Substitutions in a minibinder against a winged helix DNA-binding protein

Target, a winged helix DNA-binding protein from Cytophagaceae: MFNKREDSQMFLSRLVGKSYRIIKSLNAKHLAELGFHDFKVGHVMVMMNLKEEGTTAAEIAKKVRVSKQAMSKLVLELIEKGFLKSFKHPTDQRAALIQLTAEGSHFLAALHECRVRVDEEIAQVIGVDKLAQLHTILGDLMSHFETDMLMDLENDALASAKLN

Starting binder: GYDLDRPADIRAYFLDQLSFLARNGDAARSDSPLGEEVRRTADEAYWILMLAPDVAFGFSSREEFDAFL

A model of the two together, with the target as the first chain:
């Protein structure tokens, strides 16, 4: 009979879930310290897909794969937050070009800085060598199982398509 | 297209990203346009997971998700 407490503590899925909660909490802490709150998934997806020279709403909607109506709403929300600005397209006055403001660019930089700060805080606790080993171990795990799982799924999809 | 105010669409969007990353993960360190897309998609998926984890994992509520962990 195995030790029930030991079995619960040794499950990889439980350790991964607890580690995720730690990372999520650290991420929220550092993002708040950088002064940014109240963002939706759609806001981040739009902002991460803009060209420096400006992008039309139609171009963003296509790249992000968001409906035209949903894109219009997201852009208006981001303009209201001060993260985007719009201006007339130089050759098509019915189109608007959308660009990051300085504050919008600051937010994107803060997202990157937040991840850096999370990794640095973890490294202070467990050491840079253990963090690097963890990255390697997780990378090996993902490479092995994701590739095998994708090939199995792809083969199943091909077999199902032949049944058409 | 997706409406990223709808939880079901956020989940479908996230799963599409994970499928792309699984197929193309080897390019993550490449200087190619594909490598850049892989890294950007990974960053996007990360923020979906940070901002809407209950939706990303397919739980019907935050309470159900918290109980799972």
């Amino acid at each position: 009979m195995f030790n029930k407490r030991e079995d619960s503590q040794m499950f990889l899925s439980r350790l991964v879930g607890k580690s995720y909660r730690i990372i999520k909490s650290l991420n929220a802490k550092h993002l708040a310290e950088l002064g940014f709150h109240d963002f939706k998934v759609g806001h981040v997806m739009v902002m991460m897909n803009l060209k420096e020279e400006g992008t039309t709403a139609a171009e963003i909607a296509k790249k992000v794969r968001v409906s035209k109506q949903a894109m219009s709403k997201l852009v208006l929300e981001l303009i209201e937050k001060g993260f985007l600005k719009s201006f007339k397209h130089p050759t098509d006055q019915r189109a608007a070009l959308i660009q990051l403001t300085a504050e919008g660019s600051h937010f994107l930089a803060a997202l990157h800085e937040c991840r850096v700060r999370v990794d640095e805080e973890i490294a202070q606790v467990i050491g840079v060598d253990k963090l690097a080993q963890l990255h390697t171990i997780l990378g090996d795990l993902m490479s092995h199982f994701e590739t095998d799982m994708l090939m199995d799924l792809e083969n199943d999809a091909l077999a199902s398509a032949k049944l058409n | 297209g997706y409406d990223l105010d709808r939880p079901a669409d956020i989940r479908a969007y996230f799963l599409d990203q994970l499928s792309f990353l699984a197929r193309n993960g080897d390019a993550a360190r490449s200087d190619s346009p594909l490598g850049e897309e892989v890294r950007r998609t990974a960053d996007e998926a990360y923020w979906i997971l940070m901002l809407a984890p209950d939706v990303a994992f397919g739980f019907s509520s935050r309470e159900e998700f918290d109980a799972f962990l």

All structures and binding outcomes described here were computed, and none was measured in an assay.

1. The starting binder, the initial template, received R23Q and E44R. R23 in helix 1 had no stable target contact; E44 in helix 2 lay against target M45 and M48 and hydrogen-bonded to N49. The predicted call was worse. R44 kept M45 and N49 but lost M48, and binder I48 lost target V41. A long cationic side chain may have fitted this methionine patch poorly, although R23Q could have contributed.

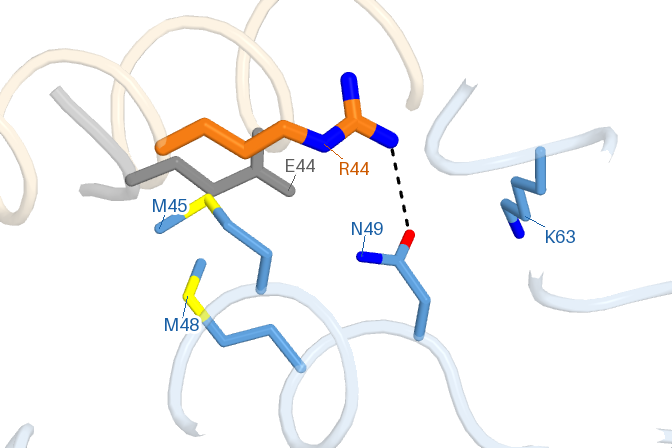
E44R with target M45, M48, N49 and K63; in close-ups the old side chain is gray, the new one orange and target residues blue. Each close-up shows one of several predicted models, with close polar atoms joined by dashes; the discussion ignores those that don't recur across predictions.

2. D5W and I10L were combined. D5, in the N-terminal loop, formed salt bridges with target K40 and K73 near the like-charged E77; I10 in helix 1 grazed target V41. Predicted binding was about unchanged, and the template stayed. In a shifted pose, W5 met target G42, M45, V64 and V66, and L10 reached M45. Binder Y2 lost its backbone hydrogen bonds, perhaps offsetting the new packing.

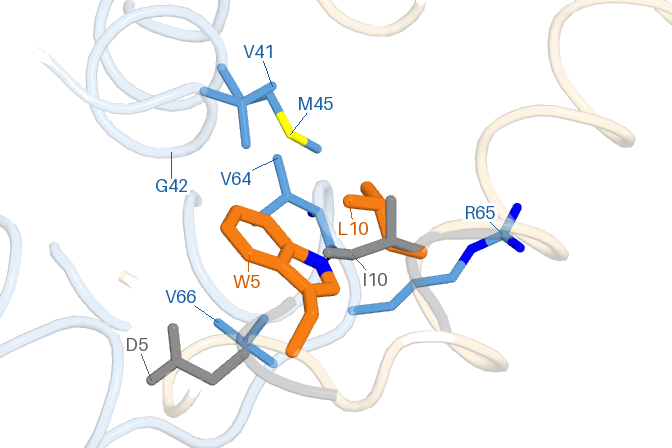
D5W and I10L with target V41, G42, M45 and V64–V66, the old binder laid onto the new pose.

3. G1Q and D26S replaced the terminal glycine, which brushed target R65–S67, and a helix 1 aspartate with no lasting contact. The model placed the design level with the template. Q1 rested on target V66 and S67, apparently adding little, and S26 remained off the interface.

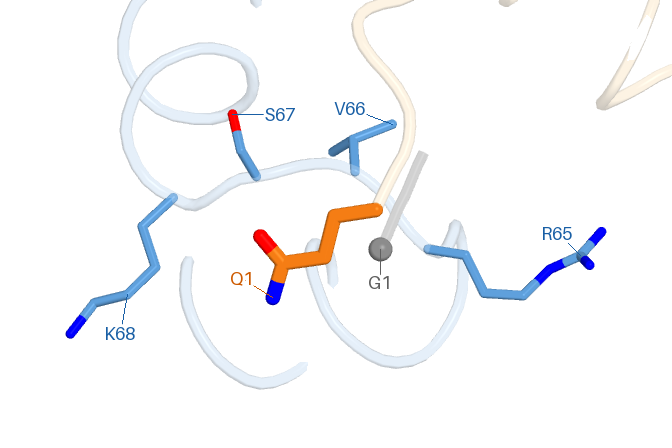
G1Q with target R65, V66, S67 and K68.

4. I48W and M50G altered helix 2, where I48 contacted target V41 and M45, and M50 contacted Y20, K24 and N27. The predicted call was far worse. No reliable complex emerged. Tryptophan may have been too bulky, while glycine removed a packing side chain and could have weakened the helix.

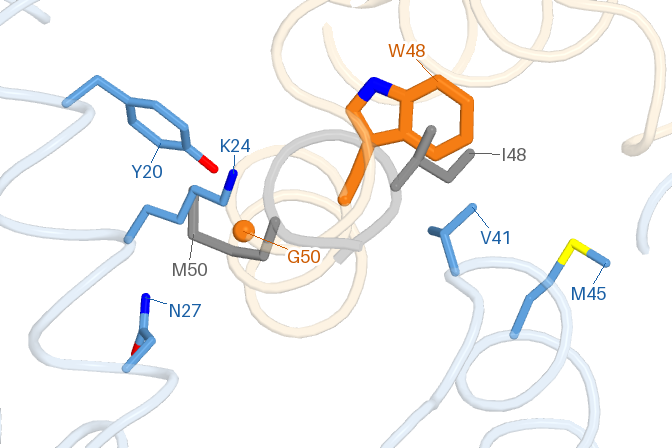
M50G and I48W with target Y20, K24, N27, V41 and M45.

5. Y2N and P53L changed two loop residues. Y2 lay on target R65 and made backbone hydrogen bonds with R65 and S67; P53 touched target Y20 and K24. With both substitutions, the target was predicted to find a much looser partner. The model could not place the binder with confidence. Loss of the aromatic ring or of proline's backbone constraint might have been responsible.

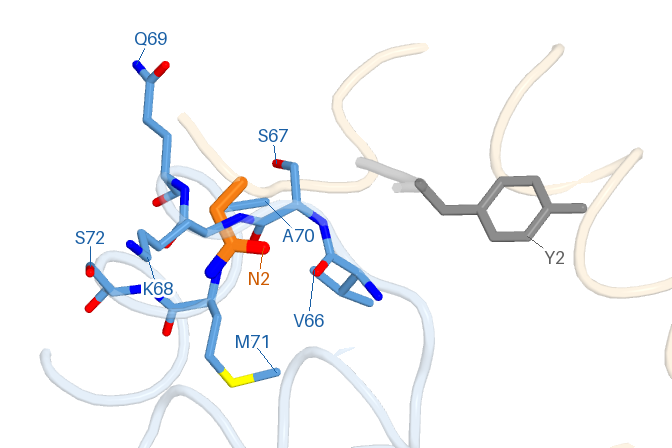
Y2N with target V66–S72, the variant laid onto the earlier design's pose.

6. L51F and L69T were introduced. L51 in helix 2 touched target V41; the C-terminal L69 covered target G17, Y20 and R21, with a backbone hydrogen bond to R21. Prediction placed the design below the template. F51 contacted target L31 and V44 instead. T69 added a hydrogen bond to R21 but gave up the packing, possibly a poor exchange.

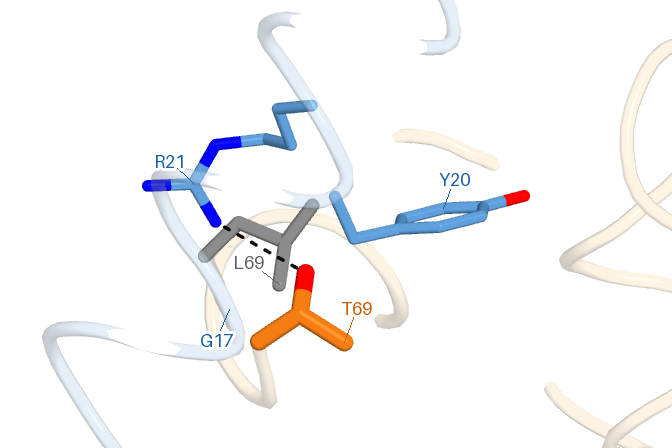
L69T with target G17, Y20 and R21.

7. G1Q was paired with Y13F. G1 skimmed target R65–S67; Y13 in helix 1 sat against target M45 and V64 and hydrogen-bonded to the V64 backbone. The predicted call was no appreciable difference. Q1 touched target S67, and F13 kept the packing without the hydrogen bond, suggesting that the ring mattered more than the hydroxyl.

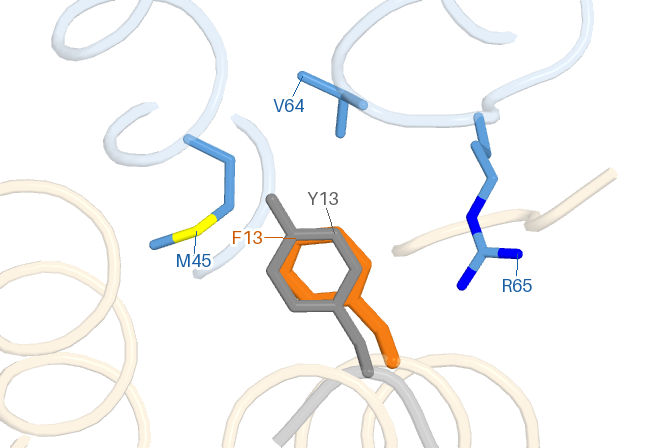
Y13F with target M45, V64 and R65.

8. D5L and D43E replaced aspartates that formed salt bridges, D5 with target K40 and K73, and D43 in helix 2 with R115. The pair was predicted to make the binder a much looser partner. L5 merely lay against K73, E43 kept its bridge and reached target M48, and binder Y13 lost its hydrogen bond. Because design 2 had tolerated losing the D5 bridges, that loss alone seemed an insufficient explanation.

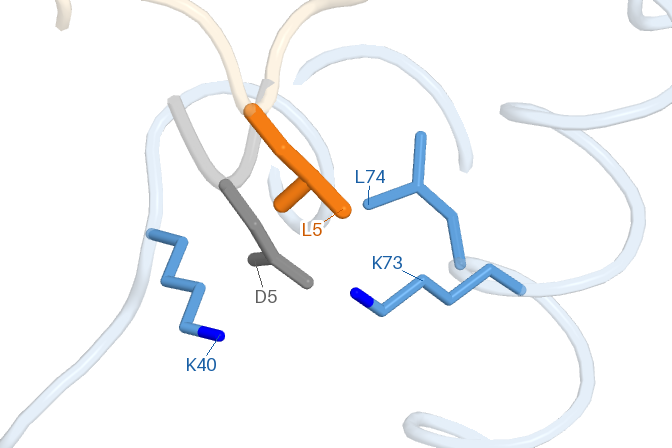
D5L with target K40, K73 and L74.

9. E44R was combined with Y46Q in helix 2. E44 contacted target M45, M48 and N49; Y46 hydrogen-bonded to target N27 and leaned on R115. The computed result fell far below the template. R44 retained only M45, Q46 scarcely reached R115, and binder I48 again lost target V41. The larger drop than in design 1 suggested a role for the tyrosine.

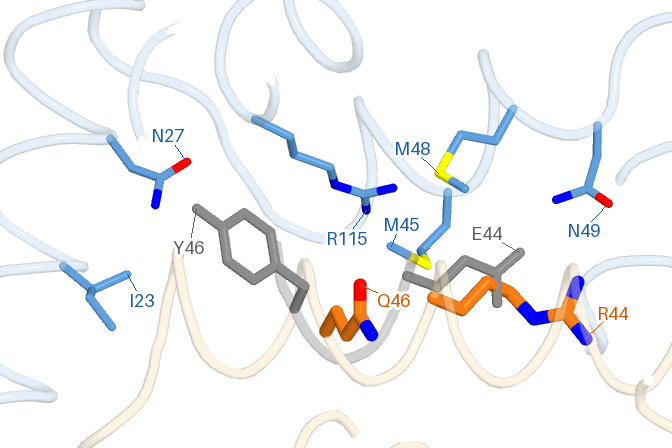
E44R and Y46Q with target I23, N27, M45, M48, N49 and R115.

10. Y13F and E44Q were tested together. Both original residues touched target M45, with Y13 also hydrogen-bonded to the V64 backbone and E44 to N49. The predicted call was essentially no difference. F13 kept its packing and Q44 held M45 and N49, so the negative charge at binder position 44 appeared dispensable.

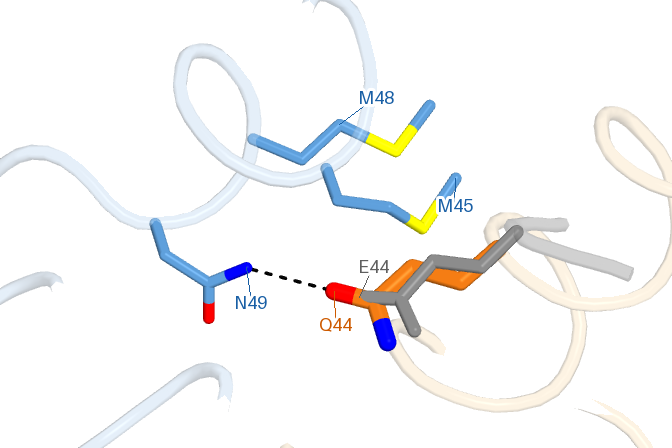
E44Q with target M45, M48 and N49.

11. D16R and E44M replaced two acidic residues. D16 in helix 1 formed a salt bridge with target R65, and E44 contacted target M45, M48 and N49. The target was predicted to find this design a tighter partner, and it became the template. R16 lay against R65 despite their like charges and bridged to target E154. M44 touched M45, and binder W47 gained target M48. The new ion pair, a flexible nonpolar residue among methionines, or both may have helped.

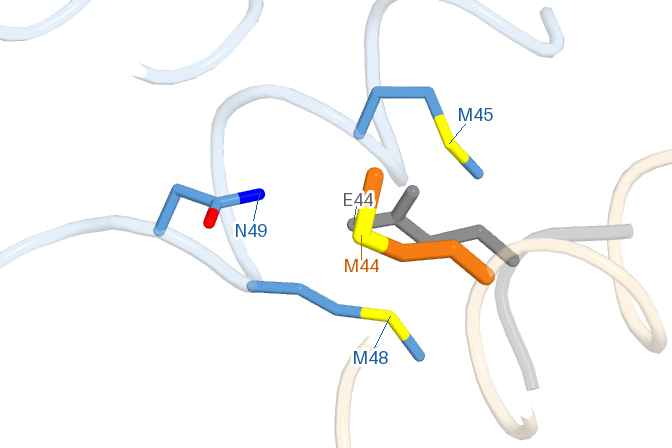
E44M with target M45, M48 and N49.

12. G1H and D43S followed. G1 made only glancing contact with target R65–S67; D43 touched target M48 and formed a salt bridge with R115. Prediction placed the design above the template, which it replaced. H1 lay along R65–S67, while S43 kept M48 without the bridge. Binder I10, Y46 and M50 gained packing against target V41, N27 and K24, respectively, although some N-terminal contacts were lost. The smaller serine may have let helix 2 settle closer, but neither substitution was isolated.

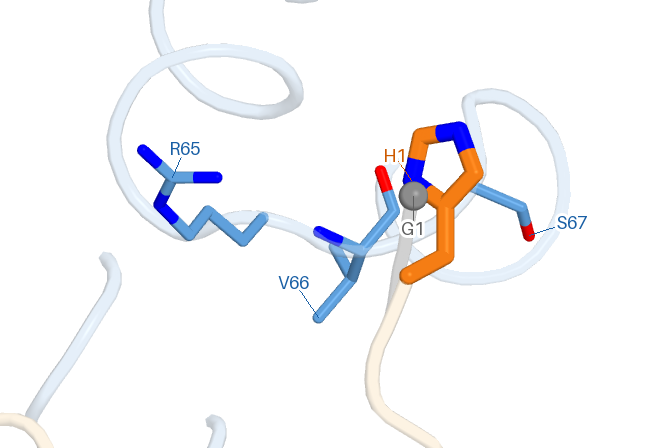
G1H with target R65, V66 and S67.

13. Y13A and L15Q altered helix 1, where Y13 contacted target M45 and V64, and L15 contacted L153 and E154. The predicted call was far worse. A13 hardly reached M45, Q15 held no stable contact, and in the shifted pose binder I48 and L51 lost packing. Removing two hydrophobic supports probably unseated the binder.

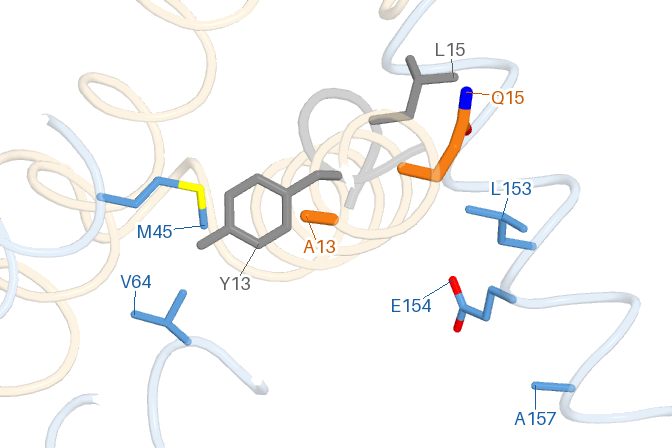
Y13A and L15Q with target M45, V64, L153, E154 and A157.

14. Y13F was paired with S30L. Y13 bore on target M45 and V64, whereas the loop residue S30 had no persistent contact. The pair was expected to give the target a much looser partner. F13 retained its packing and L30 stayed off the target, but binder W47, L51 and A52 lost contacts with target N27, V44 and K24. Since Y13F had been tolerated in the earlier template, an indirect effect of S30L seemed the likelier cause.

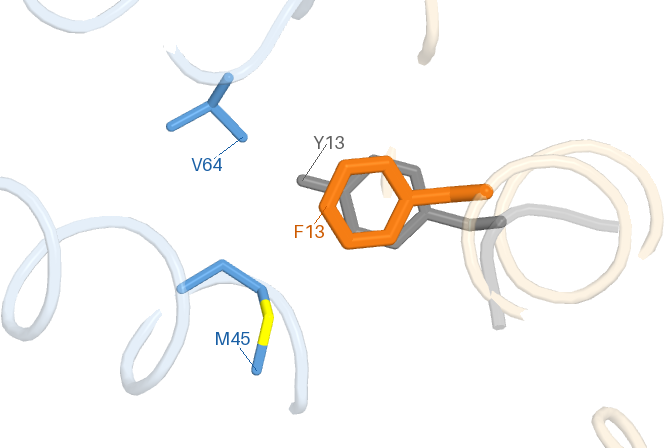
Y13F with target M45 and V64.

15. A12L and A22L enlarged two helix 1 alanines, which touched target A157 and L158, and target T147, respectively. The model placed the design level with the template, which was retained. L12 kept only A157, and L22 met target E146 and L150. The extra bulk seemed to exchange contacts rather than add to them.

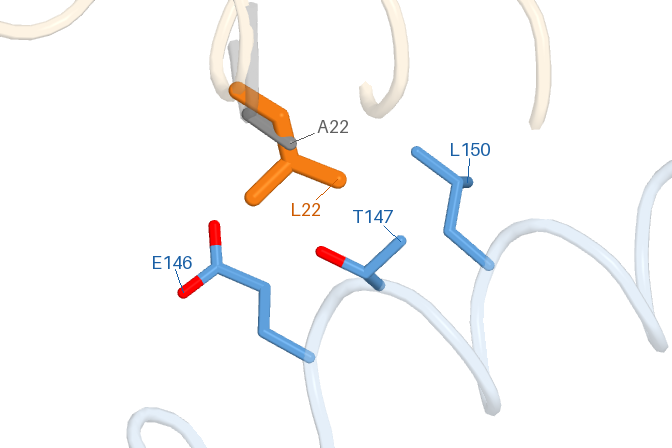
A22L with target E146, T147 and L150.

16. E64L and A67R changed helix 3 residues that had no regular target contact. The predicted call was worse. Neither new residue engaged the target, yet the pose moved and binder W47, M50 and L51 lost target R115, I23 and V44. Direct contacts at the substituted positions did not explain this.

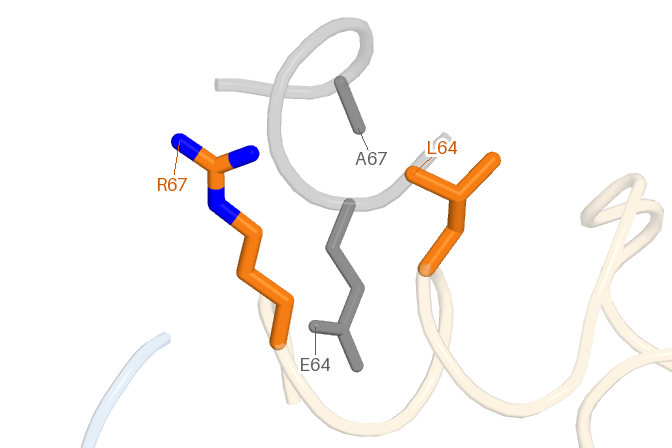
A67R and E64L, the old binder laid onto the new pose, with no target residue close enough to be drawn.

17. D9N and Y46I were combined. D9 in helix 1 grazed target A161; Y46 lay against target N27 and R115 and hydrogen-bonded to N27. The target was predicted to find a much looser partner. No dependable pose was obtained. Isoleucine offers neither a flat ring nor a hydroxyl, and together with design 9 this implicated Y46, without excluding D9N.

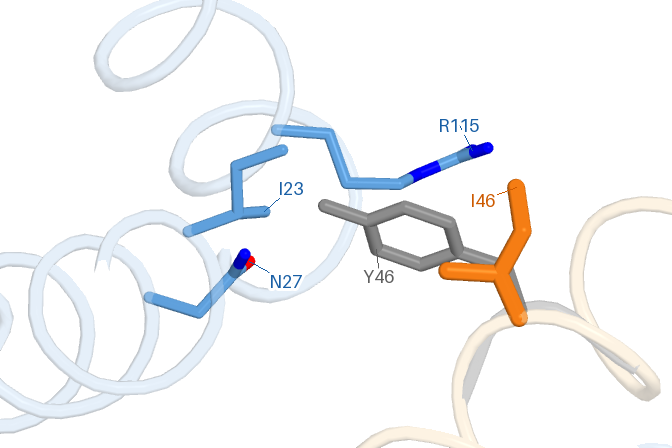
Y46I with target I23, N27 and R115.

18. M44W and S60D replaced a residue lying on target M45 and M48 and a loop serine with no sustained contact. Prediction placed the design far below the template. W44 kept both methionines and added target N49, while D60 just reached target R21. The contacts did not account for the drop, though the rigid indole may have crowded the site.

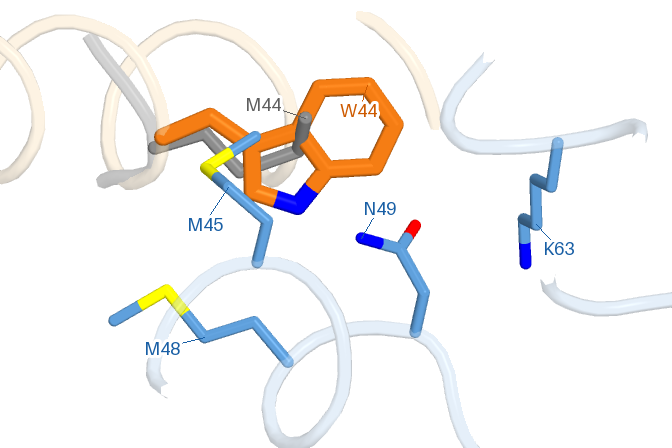
M44W with target M45, M48, N49 and K63.

19. H1S and A12M were introduced. H1 contacted target R65–S67, and A12 contacted target A157 and L158. The predicted call was little difference, and the template stayed. S1 kept only V66, and M12 matched the alanine's contacts, suggesting that the histidine's broader reach was not essential.

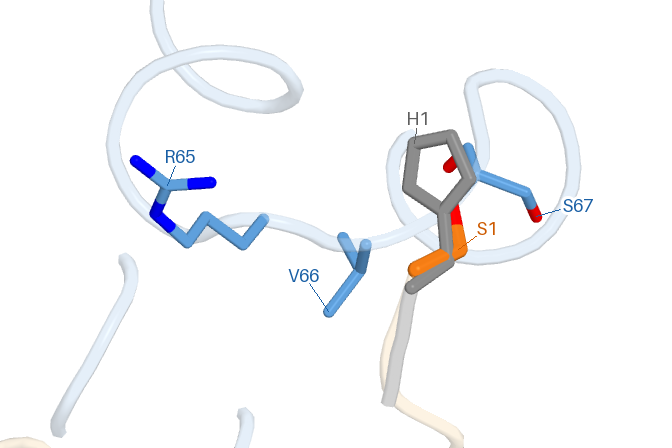
H1S with target R65, V66 and S67.

Design 12 was the best overall. It carried G1H, D16R, D43S and E44M, and was predicted to bind far better than the starting binder, with a confidently modelled interface.

Final binder: HYDLDRPADIRAYFLRQLSFLARNGDAARSDSPLGEEVRRTASMAYWILMLAPDVAFGFSSREEFDAFL

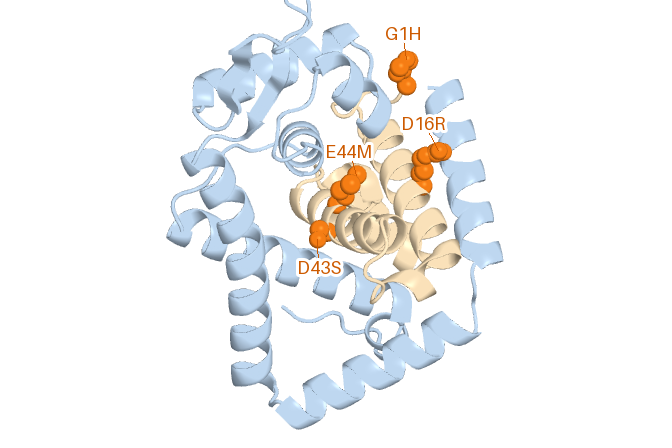
The final complex, with the target pale blue, the binder pale orange and side chains that differ from the start as orange spheres.

Although substitutions were tested only in pairs, the predictions favored a largely hydrophobic helix 2. Binder Y46 and the unvaried W47 engaged target N27 and R115, with W47 also reaching L111 and C114. Binder I48 and L51 covered target V41, M45 and V44, and L49 and M50 met the Y20 region. The preferred combination had a small serine at binder position 43 and a flexible methionine at 44, facing target M45 and M48. Helix 1 was best with an aromatic residue at 13 against target M45 and V64, and with leucine at 15 and arginine at 16 near target E154. Binder positions 1, 12 and 22 were permissive.

The predictions disfavored designs with arginine or tryptophan at binder position 44, tryptophan at 48 combined with glycine at 50, loss of the rings at 2, 13 or 46, or glutamate at 43 combined with leucine at 5. They also argued against assuming that loop and helix 3 positions away from the target could be changed freely.